# A nanobody against Na(+)-translocating NADH-quinone reductase subunit B

The site on this subunit, from Alteromonadales, poses a problem of mixed chemistry. A loop and an adjoining helix set leucine and valine among lysines, glutamines and a histidine. A binder has to cover nonpolar surface without cutting the nearby polar groups off from water or a hydrogen-bond partner. No binding has been measured, and every structure and outcome here comes from computational prediction.

Target sequence, possibly a single domain: MEVTMQLSEIKLAISQQTKHPTIISYADSNHYLLGVEDLRGNFYSVRNKAGKQLSLHSIKQAEVLLKQQGIHYAMIEIQTAYDEMIGNSSASHYHYRVEF

Starting nanobody: EVQLVESGGGLVQPGGSLRLSCAASGFTFSSYEMAWFRQAPGKEREGVSGINWNLDVTYYADSVKGRFTISSDNAKNTVYLQMNSLRPEDTAVYYCARGKDDEPIVDDEGLVDYWGKGTLVTVSS

In silico complex, binder last:
């Protein structure tokens, strides 16, 4: 029922082009989430084996982890505390593609 | 008490190989990210490689990828760094590091809660 996304599952999840590797950056908290977003804007964050959401301190950390999975690009989504408060999480937040 | 003891450093010629060991005690080894950092003279300490059990991943700095291999023997609570095709720029003190429980280290020293004392690797002709 609840979708658990592990790091090793990202490559398969993006293979059908209905999901993209995504890094969510919260500009006011030095806080980054790694996961995939589908075409409707739903975000499926990476969790560890204990089910805790992965939280990173830089985009570079996310890139290193993605490279280890054979993934060399990601969409960067910039959010603020205001965007999170009003629930603004649509797919229109895919503003940057980075390659690495 | 948590202890990390590195060994295996030494003098080696360019192109040579060394295997570093980090014997860990005082904690459940497979519950924590274990990583290798290194510090060359006059430079800042940098991440080399790590193994994170909770994410089921191993990772490497770009400068060592393809030449270095991290591995472990969980029965012995020991992490290894196999270093092949060594170059003079690999000369450094190598440190074993343990990460805080819930966050991957991935080259961020601020996320390390225990350090070994280091083992010197010198790559010189």
């Amino acid at each position: 029922m609840e979708v658990t996304m592990q790091l090793s599952e990202i490559k398969l999840a993006i293979s059908q082009q209905t999901k993209h590797p995504t890094i969510i950056s919260y500009a006011d908290s030095n806080h980054y989430l790694l996961g995939v977003e589908d075409l409707r804007g739903n975000f499926y964050s990476v969790r560890n084996k204990a089910g805790k959401q992965l939280s990173l301190h830089s985009i570079k950390q996310a890139e290193v982890l993605l490279k280890q999975q054979g993934i060399h690009y990601a969409m960067i989504e910039i959010q603020t505390a205001y965007d999170e408060m009003i629930g603004n999480s649509s797919a229109s937040h895919y503003h940057y593609r980075v390659e690495f | 008490e948590v202890q990390l003891v590195e060994s295996g450093g030494g003098l080696v010629q360019p192109g040579g190989s060394l295997r570093l060991s980090c014997a860990a005690s005082g904690f459940t080894f497979s519950s924590y990210e274990m990583a290798w950092f290194r510090q060359a003279p006059g430079k800042e300490r940098e991440g080399v490689s790590g193994i994170n059990w909770n994410l089921d991943v191993t990772y490497y700095a770009d400068s060592v990828k393809g030449r270095f291999t991290i591995s472990s023997d969980n029965a012995k609570n020991t992490v290894y760094l196999q270093m092949n095709s060594l170059r003079p720029e690999d000369t450094a003190v190598y440190y074993c590091a343990r990460g805080k429980d819930d966050e991957p280290i991935v080259d961020d020293e601020g996320l390390v809660d225990y350090w070994g004392k280091g083992t010197l690797v010198t790559v010189s002709s």

Numbering runs sequentially along each chain and follows no antibody scheme. All substitutions are in the binder, and target residues are labelled as such. Each trial is compared with the reference, the best design up to that point, which is initially the starting nanobody.

## The CDR loops against the target helix

Trial 1 makes E103T and V106I in CDR3. E103 only grazes target S55 and H57, while V106 rests on target Q61 and V64. The predicted outcome is a more stable complex, and this design becomes the reference. T103 lies against target L56 and H57 and hydrogen-bonds to target Q61, and I106 extends its reach to target K60. Binder D101 also gains a hydrogen bond to target H57, although D62 loses its salt bridge to target K67. Both new side chains plausibly fit more closely, and their contributions cannot be separated.

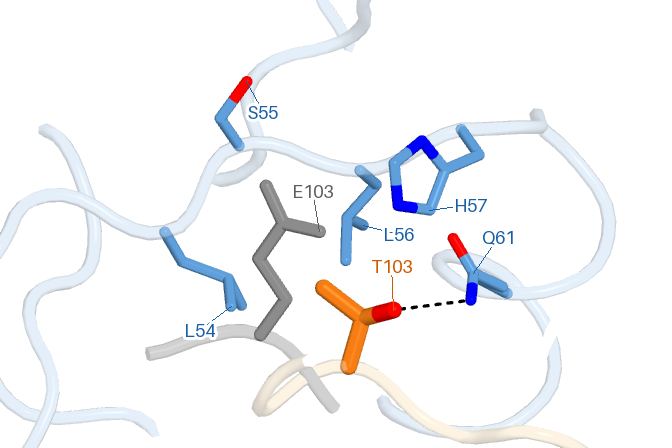
E103T beside target L54, S55, L56, H57 and Q61, with the old side chain gray, the new one orange and target residues blue. In every panel, a dashed line is a polar contact in that particular model; the text goes by what most predictions agree on, which may be fewer bonds.

Trial 2 combines L55G in CDR2 with I106T. L55 sits among target N48, L54 and L65, and I106 covers target K60, Q61 and V64. If these substitutions are made, the binder is expected to bind far worse. The variant has no reliable placement on the target. Removing one hydrophobic side chain and making another polar probably weakens both loops' hold at once.

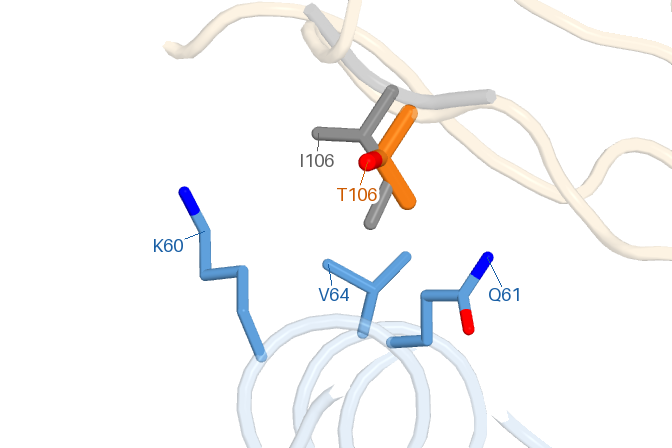
I106T near target K60, Q61 and V64, with the variant overlaid on the reference pose.

Trial 3 introduces Y59M and D101M. Y59 leans on target V64, and D101 hydrogen-bonds to target H57. The pair is flagged as probably much looser than the reference. No dependable complex emerges. Methionine offers neither tyrosine's flat ring nor aspartate's strong hydrogen-bond acceptors, and either loss could matter.

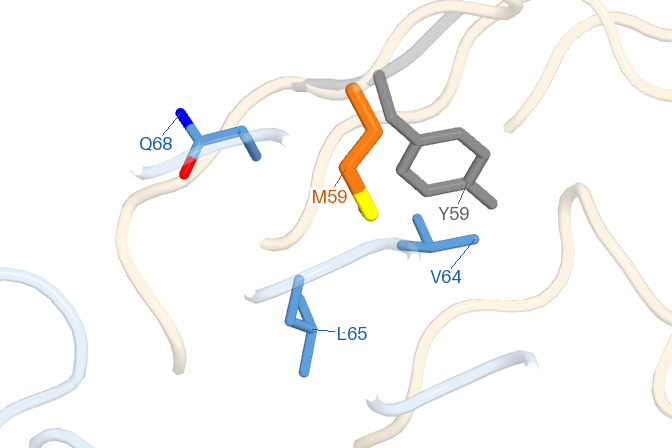
Y59M with target V64, L65 and Q68.

## Side chains along the loop and helix surface

Trial 4 pairs L55M with Y59L, changing the residue that meets target N48, L54 and L65 and the one over target V64. In the modelled evaluation, the pair hurts binding. M55 retains only target L54, and binder V57 loses target L65, while L59 touches target V64 and Q68. An unbranched methionine may fill this space less well than leucine, though the missing ring at 59 could also contribute.

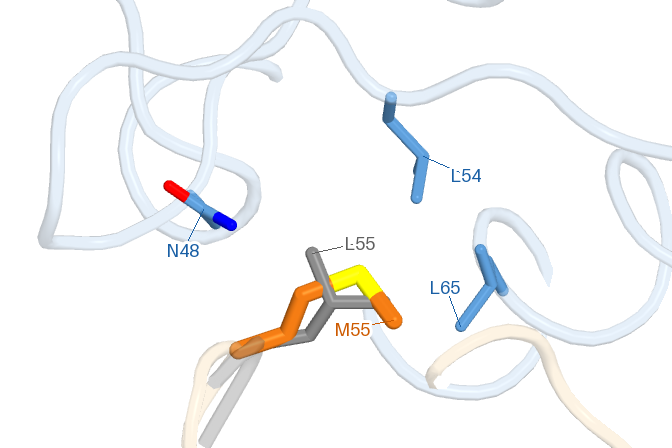
L55M with target N48, L54 and L65.

Trial 5 makes T103S and L111I. T103 contacts target L56, H57 and Q61, and L111 lies against target H57. The variant is predicted to engage the target less strongly than the reference. Both new residues merely brush the surface, the side-chain hydrogen bond to target Q61 disappears, and binder I106 loses target K60. Threonine's methyl group may help position its hydroxyl, and leucine's branching may reach the histidine better than isoleucine's.

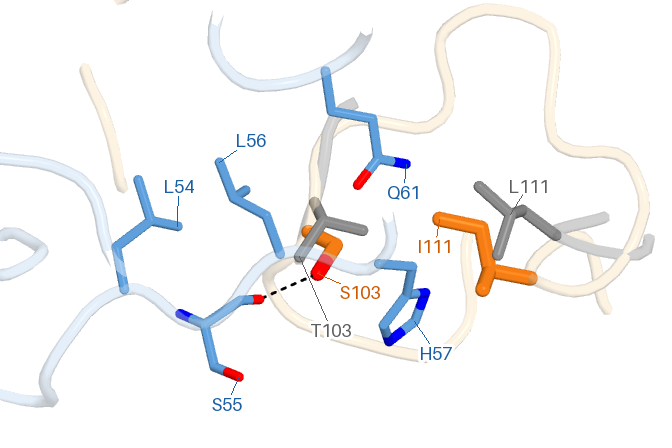
T103S and L111I with target L54, S55, L56, H57 and Q61.

Trial 6 brings in V57L and P104I. V57 touches target L65 and Q68, while P104 rests on target L65 and hydrogen-bonds through its backbone to target Q61. In the model, these substitutions disfavor binding. L57 adds target L7, and I104 keeps the hydrogen bond but trades target L65 for L54. Binder L55 and Y59 lose target L65 and V64, respectively. The larger side chains seem to rearrange the packing without improving it.

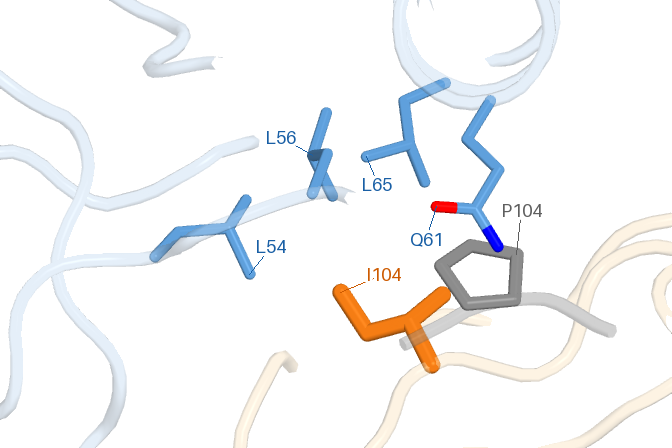
P104I with target L54, L56, Q61 and L65.

Trial 7 combines N54R with V57L. N54 lies against target N48 and shares a backbone hydrogen bond with target K49, and V57 meets target L65 and Q68. The computed outcome is a less stable complex. R54 keeps those contacts and adds target A50, while L57 exchanges target Q68 for L7. Salt bridges form elsewhere, but binder L55 loses both target leucines. That loss may outweigh the gains, and it echoes the displacement of L55 in the other V57L variant.

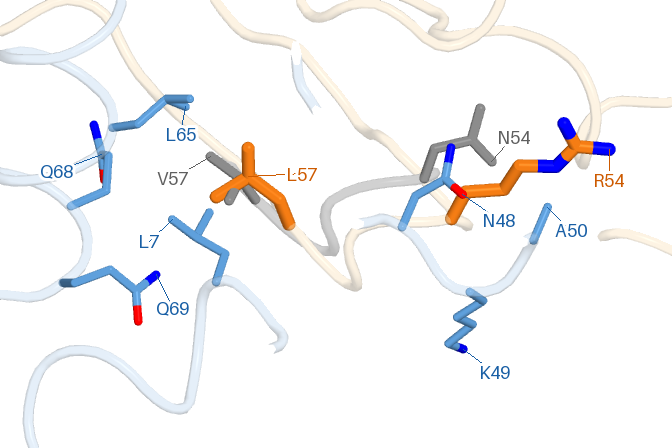
V57L and N54R with target L7, N48, K49, A50, L65, Q68 and Q69.

Trial 8 makes S31D in CDR1 and I106F. S31 has no lasting contact with the target, whereas I106 spans target K60, Q61 and V64. With these substitutions, the binder is predicted to bind worse. D31 finds no steady partner, and F106 touches only target V64. A rigid ring probably follows this helix surface less closely than isoleucine does.

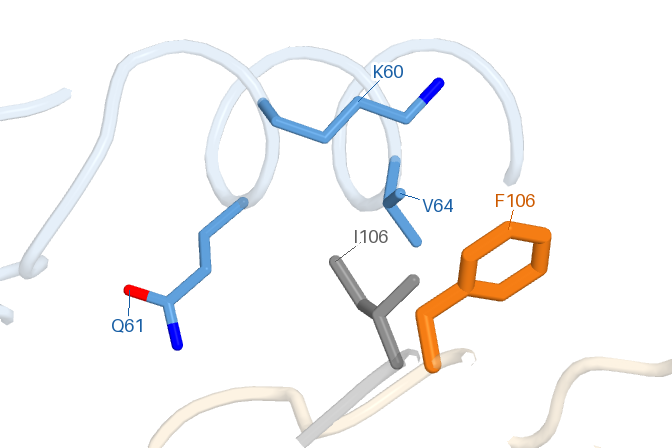
I106F with target K60, Q61 and V64.

Trial 9 pairs T58F with L111I. T58 is barely within reach of target Q68, and L111 contacts target H57. This variant is flagged as probably far looser than the reference. The model cannot place it with confidence. L111I was part of a milder loss in trial 5, which casts suspicion on the bulky ring at 58 without isolating it.

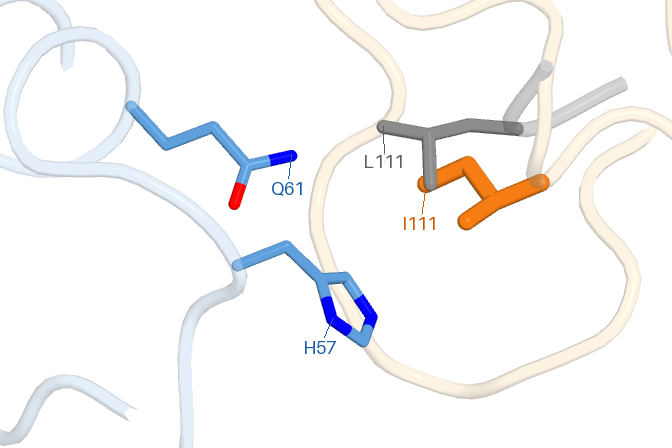
L111I with target H57 and Q61.

## CDR2 at the target loop, with CDR3 alongside

Trial 10 makes W53F and N54G. W53 skims target K49, and N54 contacts target N48 while bonding backbone to backbone with target K49. Evaluated computationally, the pair helps binding, and it is carried into the new reference. F53 makes a backbone hydrogen bond to target K49, and G54 keeps its own while giving up target N48. Binder V57 loses target L65. A smaller ring and a flexible glycine may let the main chain settle against the target loop.

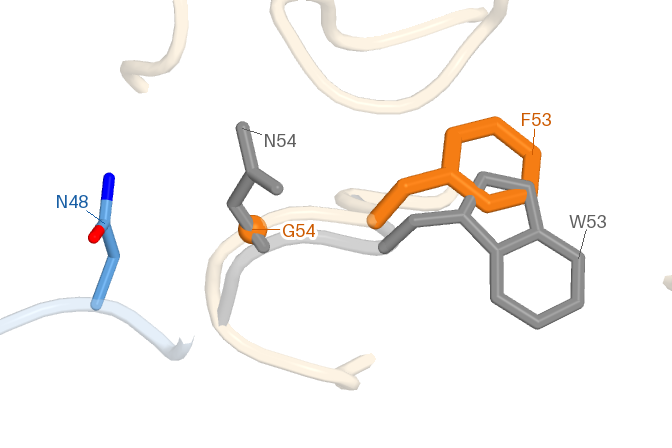
N54G and W53F near target N48.

Trial 11 introduces L55P and D101S. L55 nestles against target N48, L54 and L65, and D101 bonds to target H57. The variant is expected to engage the target much less strongly than the reference. Its position on the target is left uncertain. Proline shortens the hydrophobic reach and constrains the backbone, and serine may be too short to replace the aspartate.

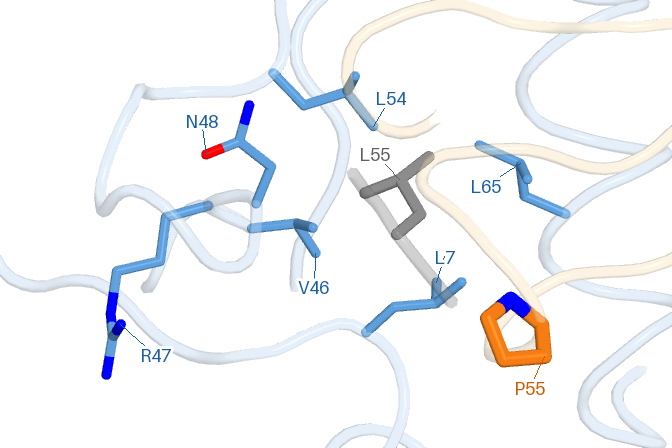
L55P with target L7, V46, R47, N48, L54 and L65, with the variant overlaid on the reference pose.

Trial 12 combines G54N with I106E. G54 makes the backbone bond to target K49, and I106 covers target K60, Q61 and V64. Together they strongly disfavor binding in the prediction. N54 keeps the bond and regains target N48, but E106 holds only target V64. Binder Y59 loses target V64, and D102 loses a hydrogen bond to target N48. Earlier references accommodated N54, so a charge on a partly nonpolar patch is the likelier main cause.

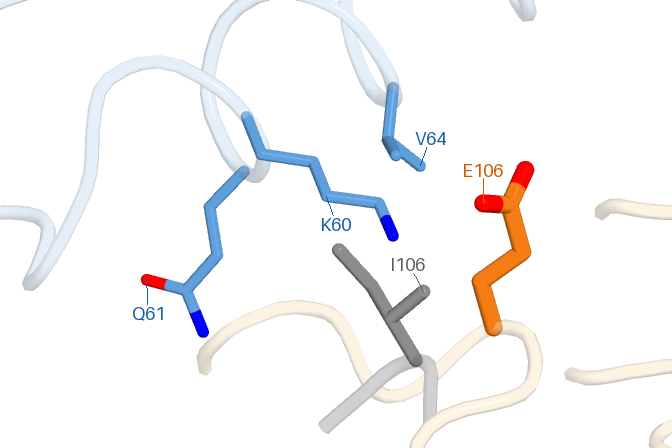
I106E with target K60, Q61 and V64.

Trial 13 makes G54V and T103I. G54 meets target K49 through its backbone, while T103 touches target L56 and H57 and bonds to target Q61. The modelled outcome is a greatly destabilized complex. No credible binding arrangement is found. Valine may restrict the CDR2 backbone, and isoleucine lacks the hydroxyl that pairs with the glutamine.

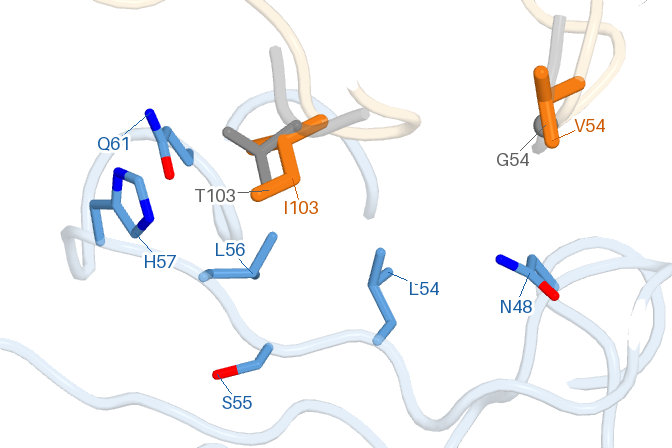
T103I and G54V with target N48, L54, S55, L56, H57 and Q61.

## The flanks of the interface and the target lysines

Trial 14 pairs F53L with T58V. F53 has a backbone hydrogen bond to target K49, and T58 only grazes target Q68. If both are made, the binder is predicted to bind about equally well, and the reference is unchanged. L53 has only a faint contact with target K49, while V58 gains a backbone bond to target Q68. Binder Y59 picks up target L65 as I106 loses target V64. These gains and losses may cancel.

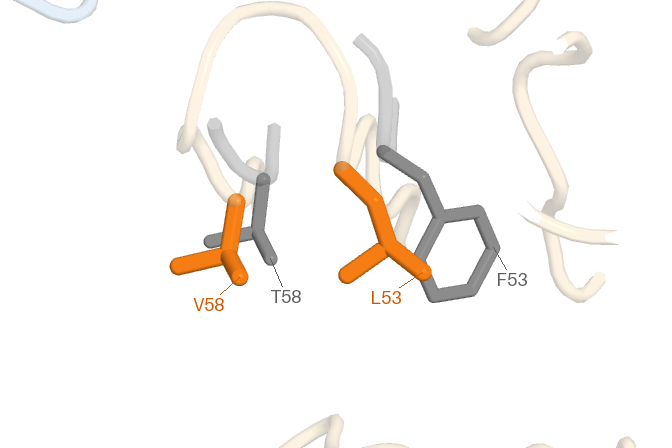
T58V and F53L, with no target residue near enough to be drawn.

Trial 15 makes D56L and D102A. D56 lies against target K49, and D102 hydrogen-bonds to target N48 and forms a salt bridge with target K52. The pair is flagged as probably much looser than the reference. It yields no trustworthy pose. Removing both carboxylates likely leaves this lysine-bearing loop without complementary charge.

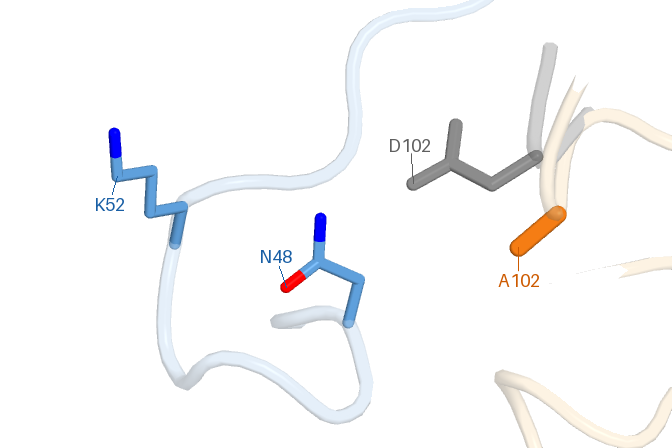
D102A with target N48 and K52.

Trial 16 introduces S31T and I105V, at positions where neither residue keeps a steady contact with the target. In the computed evaluation they help binding, and the design becomes the reference. T31 now rests on target K49, while V105 still has no consistent partner. Binder D102 adds packing against target K52, and D56 loses its packing against target K49. Threonine's methyl may suit the hydrocarbon stem of the lysine, though an indirect effect of V105 is also possible.

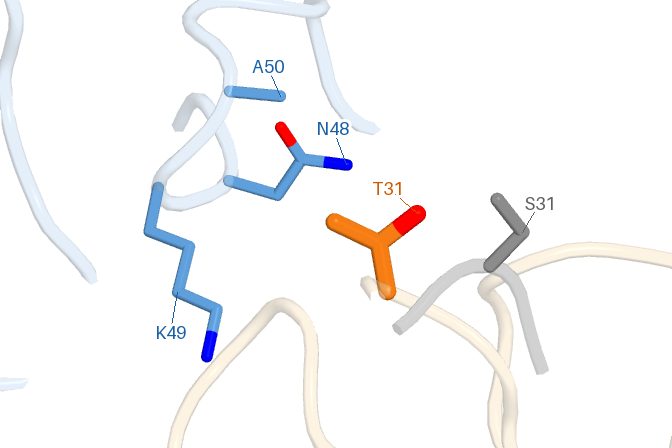
S31T with target N48, K49 and A50.

Trial 17 combines F53W with Y59N. F53 bonds through its backbone to target K49, and Y59 leans on target V64. The variant is predicted to engage the target far less strongly than the reference. W53 preserves the bond, but N59 leaves target V64 for Q68. CDR3 gains some contacts, yet I106 loses target K60 and Q61. Since earlier references carried W53, the small polar residue at 59 is the likelier problem.

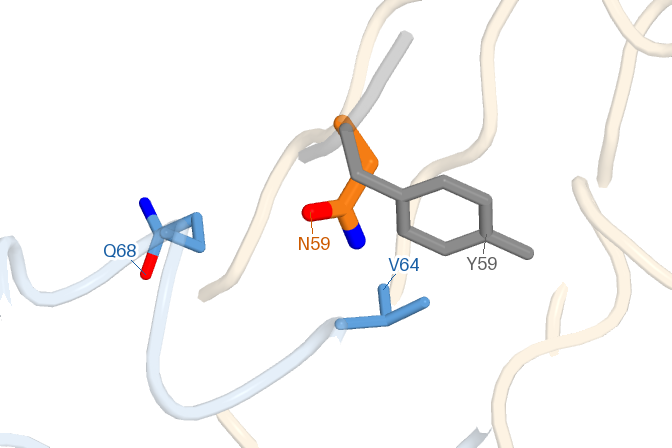
Y59N with target V64 and Q68.

Trial 18 makes S30K and L55S. S30 just brushes target K49, and L55 fills the space by target N48, L54 and L65. These substitutions are computed to disfavor binding heavily. The binder has no well-defined placement. Serine cannot cover the target leucines, and the added lysine may be repelled by target K49.

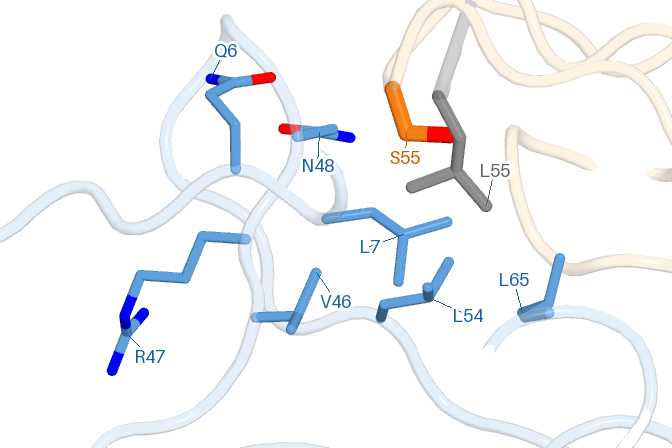
L55S with target Q6, L7, V46, R47, N48, L54 and L65.

## What the target wants from a binder

The best design overall comes from trial 16 and carries S31T, W53F, N54G, E103T, I105V and V106I. It is predicted to bind far better than the starting nanobody, with a confidently modelled interface.

Final sequence: EVQLVESGGGLVQPGGSLRLSCAASGFTFSTYEMAWFRQAPGKEREGVSGINFGLDVTYYADSVKGRFTISSDNAKNTVYLQMNSLRPEDTAVYYCARGKDDTPVIDDEGLVDYWGKGTLVTVSS

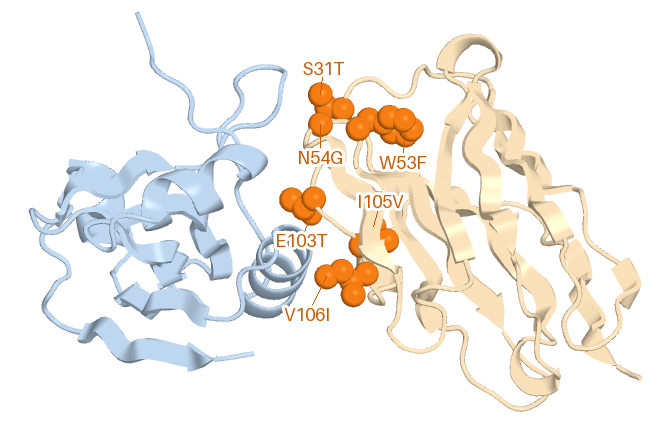
The final complex, with the target pale blue, the binder pale orange and side chains that differ from the start shown as orange spheres.

Substitutions were always made in pairs, so preferences at single positions are inferences. The predictions favor a hydrophobic core of well-matched shapes: binder L55 against target N48, L54 and L65, I106 across target K60, Q61 and V64, and Y59 over target V64. Every variant that replaces one of these three is predicted to be weaker. V57, P104 and L111 extend this surface.

On the target loop, the predictions favor backbone hydrogen bonds from binder F53 and G54 to target K49, with T31 alongside. They also favor acidic partners, with D56 forming a salt bridge to target K49 in the final model, D102 pairing with target N48 and K52, and D101 bonding to target H57. Position 103 appears to need threonine's combination of methyl and hydroxyl, which serves target L56, H57 and Q61.

The changes to avoid, on these predictions, are polar or charged residues in the hydrophobic core, removal of the aspartates, and extra bulk at binder positions 54, 57, 58 and 106.